The starting design is an antibody Fv modelled against the N-terminal domain of a DjlA-type co-chaperone from Clostridia, and it lies across a largely helical, acidic face. The complexes are computer models, so every binding outcome is a prediction and none is a measurement.

Target: MLQDDYILRQIREMVRAVMKMLFQVSTVELTPDVIEDTDARQILTNLTDLADNGKIDEAENQLYEMTCDGDRQNLEIGLLFYYHLNGKDDEFLEASNFSREEIMMGIQDLAERYNLSGIAEAFRTEIL

Starting design: VH: EVKLLESGGGLVQPGGSLKLSCAASGFTFDDFAMNWVRQAPGKGLEWIGEIRKNPPRVNYTPSLKDKFIISRDNAKNTLYLQMIKVRSEDTALYYCVRRVSLPLSLDSWGQGTLVTVSA VL: QAVVTQESALTTSPGETVTLTCRSSTGAVTPFSYVNWVQEKPDHLFTGLIGGTNKRVPGVPARFSGSLIGDKAALTITGAQTEDEAIYFCALVYSNRWVFGGGTKLTVL

Modelled complex:
């Protein structure tokens, strides 16, 4: 539907913009390979493997615990995790007891922990 | 059939404490975020907060976060609201509300439990 | 702080189409507001009607539809019925927090 495509597009563009602005990543496709640190890349891969096996809530909770301290590497991991989830279709998300709306909720929560909520809100309202 | 039954309301003195419960049935409680909403006499609805599924994380209306503690016991299918140092403006009907993930919606409401704060 | 504004009261007749609106003080209502419409009947019987702007909760009659019109959210009742007499609240998400409107009392005469 048009509304669902809107949310999907806005999430994708927001994550791309933040990755470019804060992490100097300009690639068209955001994969774990954008993370140069091998340990950090493995952490992201573990989270996306959980999500790919339908354990999205478990993966999100692990991400929440690791982003409580404000570490910038963990922000990068979190943004790429939600980008990965946004690539899933609605049927997969629903079967995993999750939704595209909850992807945006998760990004908003992540942005607030890193004092970036103004940027997330601008993309939600299309002001920028 | 989704059913939400609030209890624990009643008369409480200013400065007192009260813990509300919401018994849930007819759905897999663990799979849903849960909310508290209140309505003071002659006023509109005010969202208090939402507790996520598992492990539960809680998001509050900022002005209320030090007054209320939302918790859940998934083994008992029960949502809780702990009220701390209540004041007269806390007099309201308190509703238990289920939030569905798709569409993101506040679809099921309990009948409410009345809290009256009176000296 | 976001303030959500609704008409205080509207009157319609059976069979007519009526539209209730919901406006936000922070700007235009968008799909990211995840607009909900909730019906209150006596005595304090609340039922969700619409979530995600335009999606009916299962079991809600097809005469209820949600939309965005200009800068506002709208609930349209196409062919109002006497049992639709109720108070209708909209709720918007702002910064992962729900903000309710003041409610619209709909009278069906």
């Amino acid at each position: 539907m048009l509304q669902d495509d809107y949310i999907l597009r806005q999430i994708r563009e927001m994550v791309r913009a933040v990755m470019k602005m804060l992490f100097q990543v300009s690639t068209v496709e955001l994969t774990p390979d954008v993370i140069e640190d091998t340990d950090a890349r493995q952490i992201l891969t573990n989270l996306t493997d959980l999500a790919d096996n339908g354990k999205i809530d478990e993966a999100e909770n692990q991400l929440y615990e690791m982003t409580c301290d404000g570490d910038r590497q963990n922000l990068e991991i979190g943004l790429l995790f939600y980008y990965h989830l946004n690539g899933k279709d609605d049927e997969f998300l629903e079967a995993s007891n999750f939704s595209r709306e909850e992807i945006m909720m998760g990004i908003q929560d992540l942005a607030e922990r890193y004092n970036l909520s103004g940027i997330a809100e601008a993309f939600r309202t299309e002001i920028l | 059939e989704v059913k939400l039954l609030e209890s624990g309301g009643g008369l409480v003195q200013p400065g007192g404490s009260l813990k509300l419960s919401c018994a849930a049935s007819g759905f897999t409680f663990d799979d849903f975020a849960m909310n508290w909403v209140r309505q003071a006499p002659g006023k509109g609805l005010e969202w208090i907060g939402e507790i996520r599924k598992n492990p539960p994380r809680v998001n509050y209306t900022p002005s209320l976060k030090d007054k209320f503690i939302i918790s859940r016991d998934n083994a008992k299918n029960t949502l809780y609201l702990q009220m701390i140092k209540v004041r007269s403006e806390d007099t309201a009907l308190y509703y238990c509300v289920r939030r569905v993930s798709l569409p993101l919606s506040l679809d099921s409401w309990g009948q409410g439990t009345l809290v009256t704060v009176s000296a | 702080q976001a303030v959500v504004t609704q008409e205080s009261a509207l009157t319609t007749s059976p069979g007519e189409t009526v539209t209730l609106t919901c406006r936000s003080s922070t700007g235009a209502v968008t799909p990211f507001s995840y607009v909900n419409w909730v019906q209150e009947k006596p005595d304090h019987l609340f039922t969700g009607l619409i979530g995600g702007t335009n999606k009916r909760v299962p079991g809600v009659p097809a005469r209820f539809s949600g939309s965005l019109i200009g800068d506002k959210a709208a609930l349209t009742i196409t062919g109002a019925q006497t049992e639709d007499e109720a108070i209708y609240f909209c709720a918007l998400v702002y910064s992962n927090r729900w903000v309710f409107g003041g409610g619209t009392k709909l009278t069906v005469l």

Numbering is sequential along each chain. Binder residues are labelled heavy or light, and unlabelled residues belong to the target.

In CDR-H2, heavy R52 forms a salt bridge with D109, heavy K53 with D57 and E102, and heavy R57 with E60. CDR-H3 covers S99, E101, E102 and M105. In CDR-L1, light P31 and light F32 rest against a patch around Y6 and I7, while CDR-L3 reaches D109 and E112.

The first trial, heavy S101T with light P31I/N96Y, is predicted to leave binding essentially unchanged. Heavy T101 trades a hydrogen bond to E102 for broader packing, and light I31 touches the same residues as the proline. Light Y96 bonds to the E102 backbone but gives up Q108 and D109, and heavy R52 also loses D109. Gains and losses may cancel, and the starting design remains the current lead.

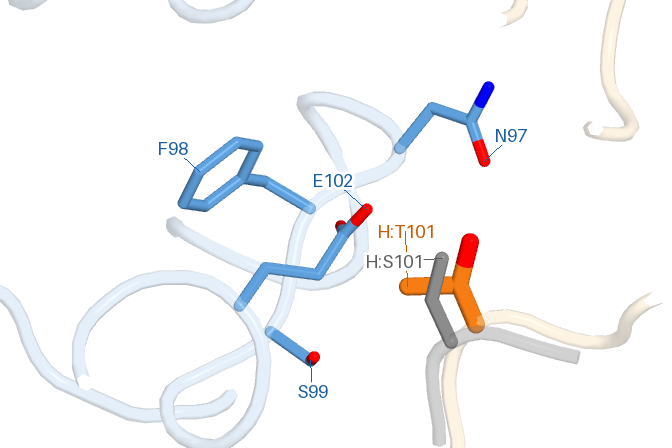
Heavy S101T near N97, F98, S99 and E102, with the old side chain gray, the new one orange and target residues blue. In every panel, a dashed line is a polar contact in that particular model; only those that persist from model to model count as bonds in the text.

Heavy P56T with light P31I/F32L is predicted to improve binding. Heavy position 56 has no stable contact before or after, and light I31 again meets Q3, Y6 and I7. The smaller light L32 keeps Y6, I7, Q10 and the backbone bond to R124, though it stops packing against M104 and R124. Elsewhere, heavy R57 gains a salt bridge to D109 and light K55 loses one to D4. Aliphatic side chains seem to suit the hydrophobic patch, but no mutation can be credited alone. All three pass into the current lead.

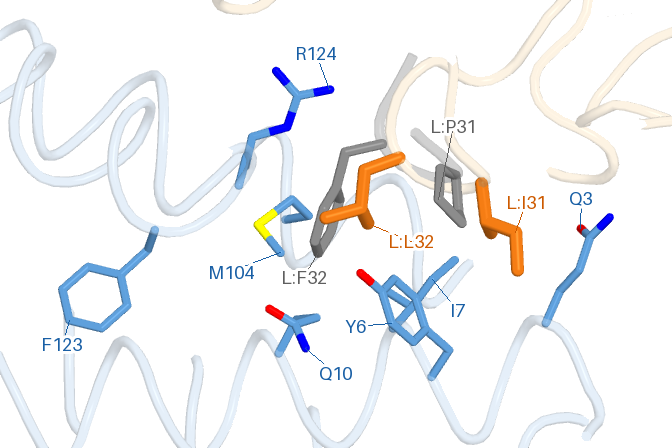
Light P31I/F32L beside Q3, Y6, I7, Q10, M104, F123 and R124.

Heavy D31N/S101T/L102K is predicted to impair binding, and is set aside. In CDR-H1, heavy N31 only grazes N97. Heavy T101 still touches E102 but loses the serine's hydrogen bonds to it and to S99, and heavy K102 merely brushes E94 where leucine lay against E94 and S99. The combination appears to loosen the hold on the target loop around S99.

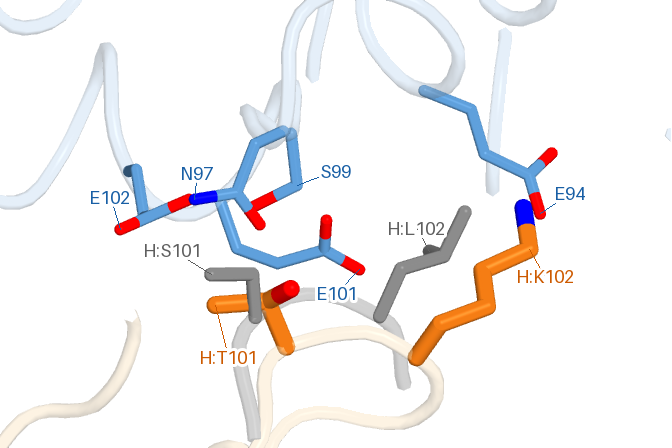
Heavy S101T/L102K near E94, N97, S99, E101 and E102.

For heavy R57K with light S95L/R97Y, the prediction is severely impaired binding, and no reliable complex emerges. In the current lead, heavy R57 bridges E60 and D109 and lies against Y64, light S95 bonds to E121, and light R97 pairs with E112. Lysine keeps the charge but lacks arginine's broad, flat guanidinium, and neither light substitute preserves the original polar interaction. Any of these losses could matter.

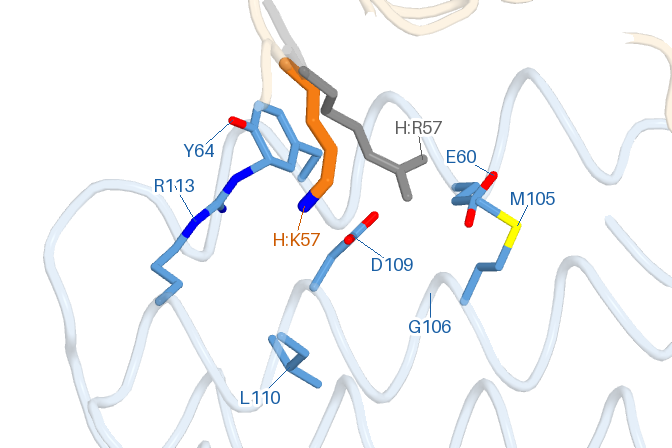
Heavy R57K with the surrounding E60, Y64, D109 and R113.

Light K55N/S95A/N96R is predicted to impair binding sharply, leaving the docking uncertain. Light K55 hardly reached Q3, so the CDR-L3 mutations are likelier causes. Alanine has no hydroxyl for E121, and arginine may fit poorly where the compact light N96 bonded to D109 and the M105 backbone. Adding positive charge is apparently not enough, even on an acidic surface.

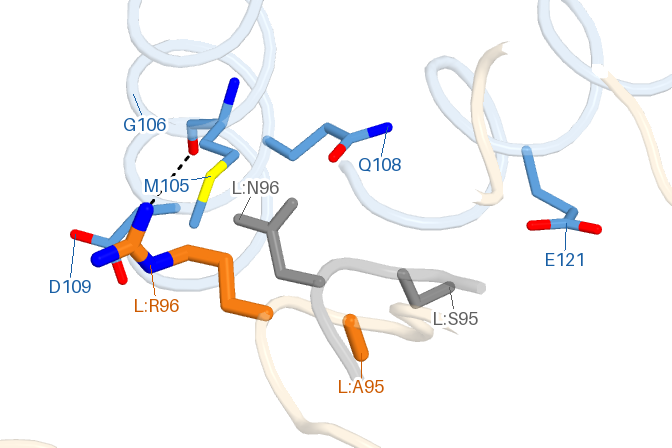
Light S95A/N96R near M105, Q108, D109 and E121.

A large impairment is predicted for heavy D31G/R57Y/S101D, which has no dependable pose. Glycine removes the side chain that met N97, and tyrosine cannot reproduce the salt bridges of heavy R57. Aspartate would place a negative charge where heavy S101 bonded to E102, inviting repulsion.

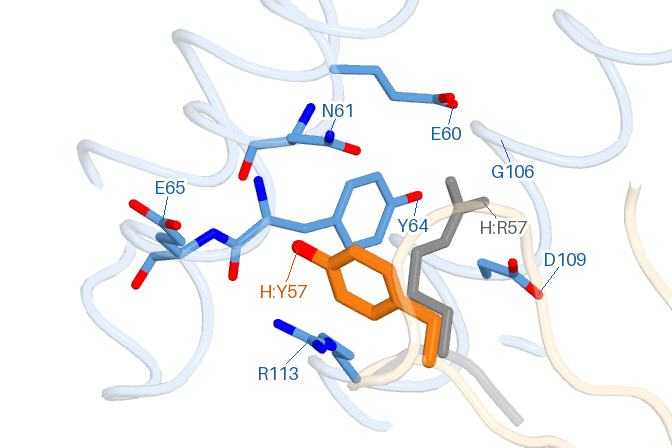
Heavy R57Y, overlaid on the current lead's pose, near E60, Y64, D109 and R113.

Heavy D31P/K53I/L104I is predicted to impair binding greatly, and the model cannot place it with confidence. Heavy K53 linked D57, E102 and the N97 backbone, and an isoleucine there would leave these polar groups without their partner. Proline may also reshape CDR-H1 beside N97, while branching at heavy position 104 could alter the fit against E101 and M105.

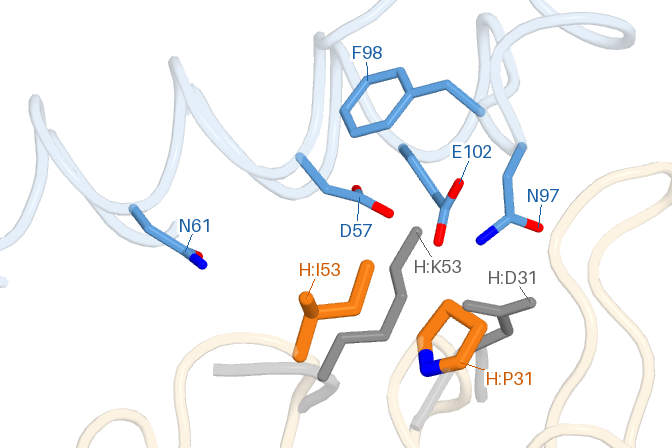
Heavy D31P/K53I, overlaid on the current lead's pose, near D57, N97 and E102.

With heavy E50I and light I31W/K55T, binding is predicted to be much impaired. Light W31 retains Q3 and Y6 but loses I7, while heavy I50 and light T55 shed contacts that were already marginal. Light T30 gains contacts, but across the interface heavy D31 leaves N97 and heavy K53 loses its bridge to E102. The bulky tryptophan may shift the whole Fv, although its effect is not isolated.

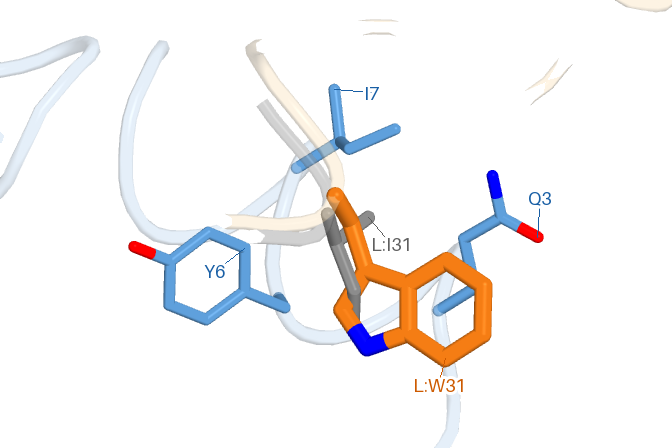
Light I31W against Q3, Y6 and I7.

Heavy R52T/N54W/S101H is predicted to impair binding substantially and yields no trustworthy pose. Threonine cannot replace the salt bridge from heavy R52 to D109. The other mutations put rings where small polar residues sat against N61, S99 and E102, so crowding may compound the lost charge.

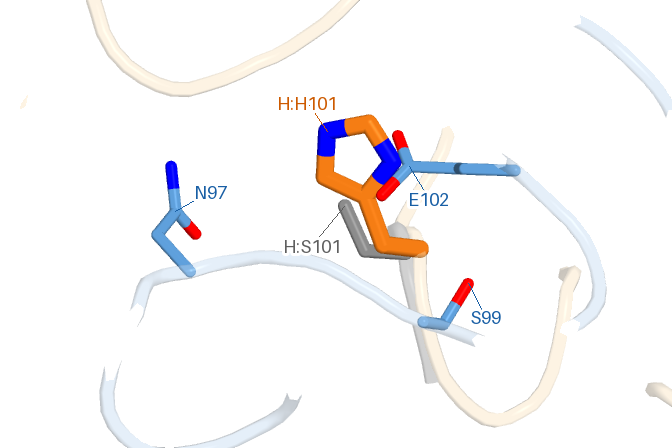
Heavy S101H, overlaid on the current lead's pose, near N97, S99 and E102.

The prediction for heavy D31V/R99V with light K55R is a steep impairment of binding, with the complex left unresolved. Heavy R99 paired with E102 and packed against M105, and valine has neither its charge nor its reach. Heavy V31 also puts a nonpolar group where aspartate met N97, whereas light K55R conserves charge at a position with little contact.

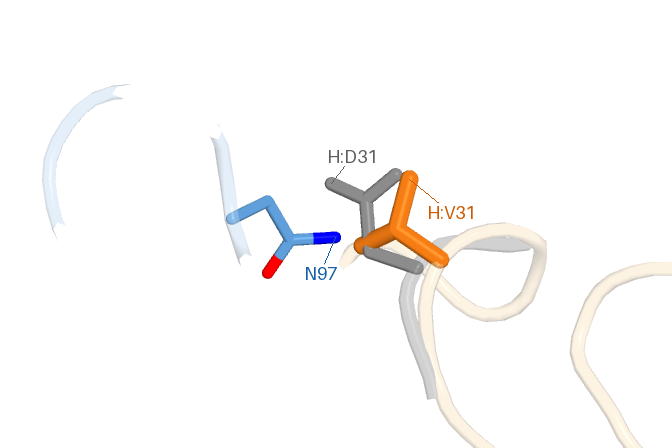
Heavy D31V, overlaid on the current lead's pose, beside N97.

Heavy R52A/K53S with light Y34T is predicted to impair binding severely, and no convincing arrangement is found. The heavy mutations remove the charges that engaged D109, D57 and E102, and the light mutation removes the ring that covered E101. The short replacements probably cannot reach these acidic residues.

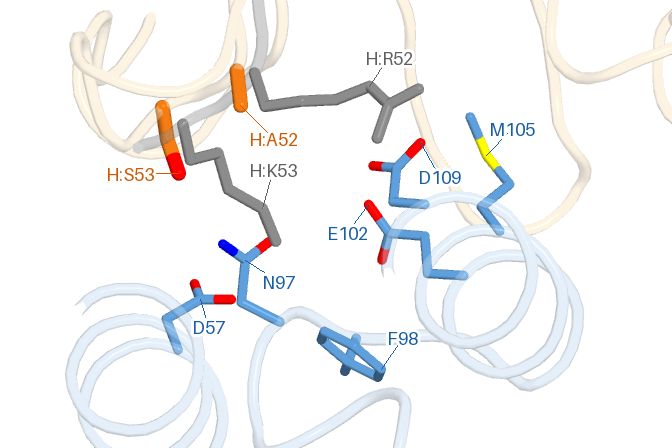
Heavy R52A/K53S, overlaid on the current lead's pose, near D57, N97, E102 and D109.

For heavy R52I/R57T with light S95Q, markedly impaired binding is predicted, again without a secure pose. Both arginines that paired with D109 are gone, along with the bridge to E60. Glutamine can donate a hydrogen bond but may be too long to meet E121 as light S95 did. The current lead is retained.

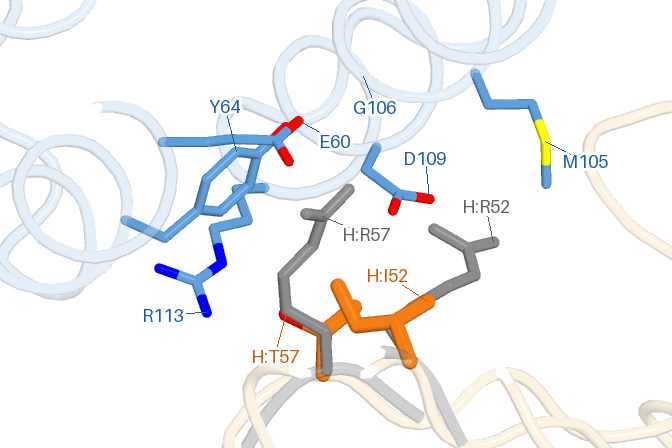
Heavy R52I/R57T, overlaid on the current lead's pose, near E60, Y64 and D109.

Heavy L102K with light Y34F/K55H is predicted to improve binding. Heavy K102 keeps the leucine's contact with S99 and adds salt bridges to D4 and E101. Light F34 still covers E101, suggesting that the hydroxyl is dispensable, and light H55 stays at the fringe near Q3. Light L32 now reaches M104, while heavy R99 gives up its bridge to E102, which therefore seems inessential. The lysine is a plausible source of the gain, but it formed neither bridge alongside heavy D31N/S101T, so its value appears to depend on its surroundings. This variant becomes the current lead.

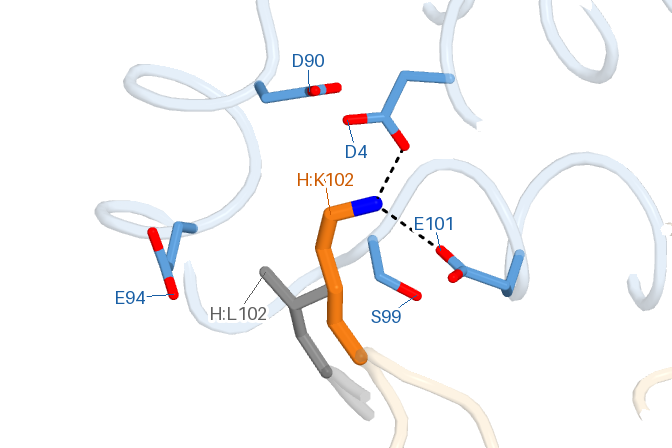
Heavy L102K among D4, D90, E94, S99 and E101.

Heavy S101T/L104I with light F34V is predicted to impair binding. Heavy I104 preserves the packing against E101 and M105, but light V34 no longer reaches E101 and heavy T101 loses the backbone bond to S99. Heavy K102 then parts from S99 and E101, and light L32 from I7. Both variants pairing heavy T101 with heavy K102 lack the S99 bond, which suggests that serine better supports the lysine's placement.

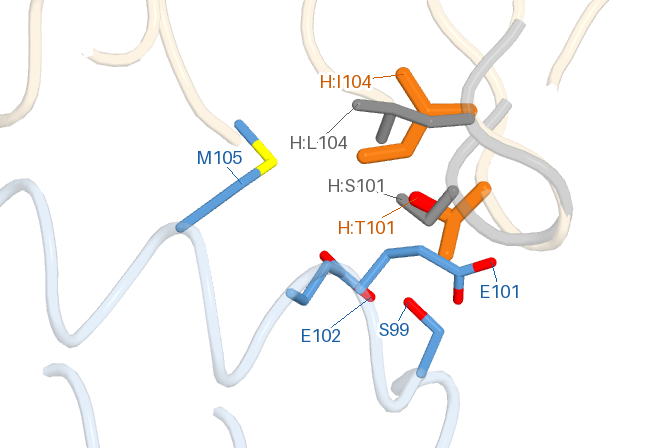
Heavy S101T/L104I near S99, E101, E102 and M105.

The best design overall therefore carries heavy P56T/L102K and light P31I/F32L/Y34F/K55H. Its interface is modelled with confidence, and it is predicted to bind better than the starting design.

Final design: VH: EVKLLESGGGLVQPGGSLKLSCAASGFTFDDFAMNWVRQAPGKGLEWIGEIRKNPTRVNYTPSLKDKFIISRDNAKNTLYLQMIKVRSEDTALYYCVRRVSKPLSLDSWGQGTLVTVSA VL: QAVVTQESALTTSPGETVTLTCRSSTGAVTILSFVNWVQEKPDHLFTGLIGGTNHRVPGVPARFSGSLIGDKAALTITGAQTEDEAIYFCALVYSNRWVFGGGTKLTVL

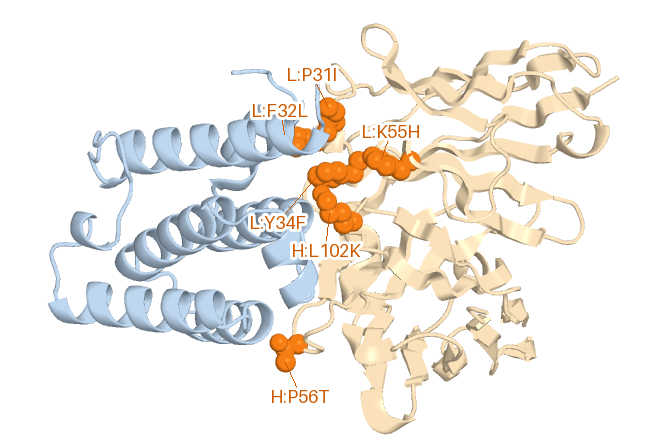
The final complex, with the target pale blue, the binder pale orange and side chains that differ from the start as orange spheres.

Because mutations were tested in groups, the preferences at single positions remain inferences. The predictions favor long, basic side chains facing the target's acids: heavy R52 and heavy R57 toward D109 and E60, heavy K53 toward D57 and E102, light R97 toward E112, and heavy K102, when suitably placed, toward D4 and E101. They favor small polar residues at heavy 101, light 95 and light 96, along with heavy D31 beside N97. Packing is best served by medium aliphatic residues at light 31 and 32 against Y6 and I7, an aromatic ring at light 34 over E101, and heavy R99 and heavy L104 against M105. The models argue against stripping charge from CDR-H2, placing an acid beside E102, shrinking light 34, or putting bulky groups where compact side chains already fit.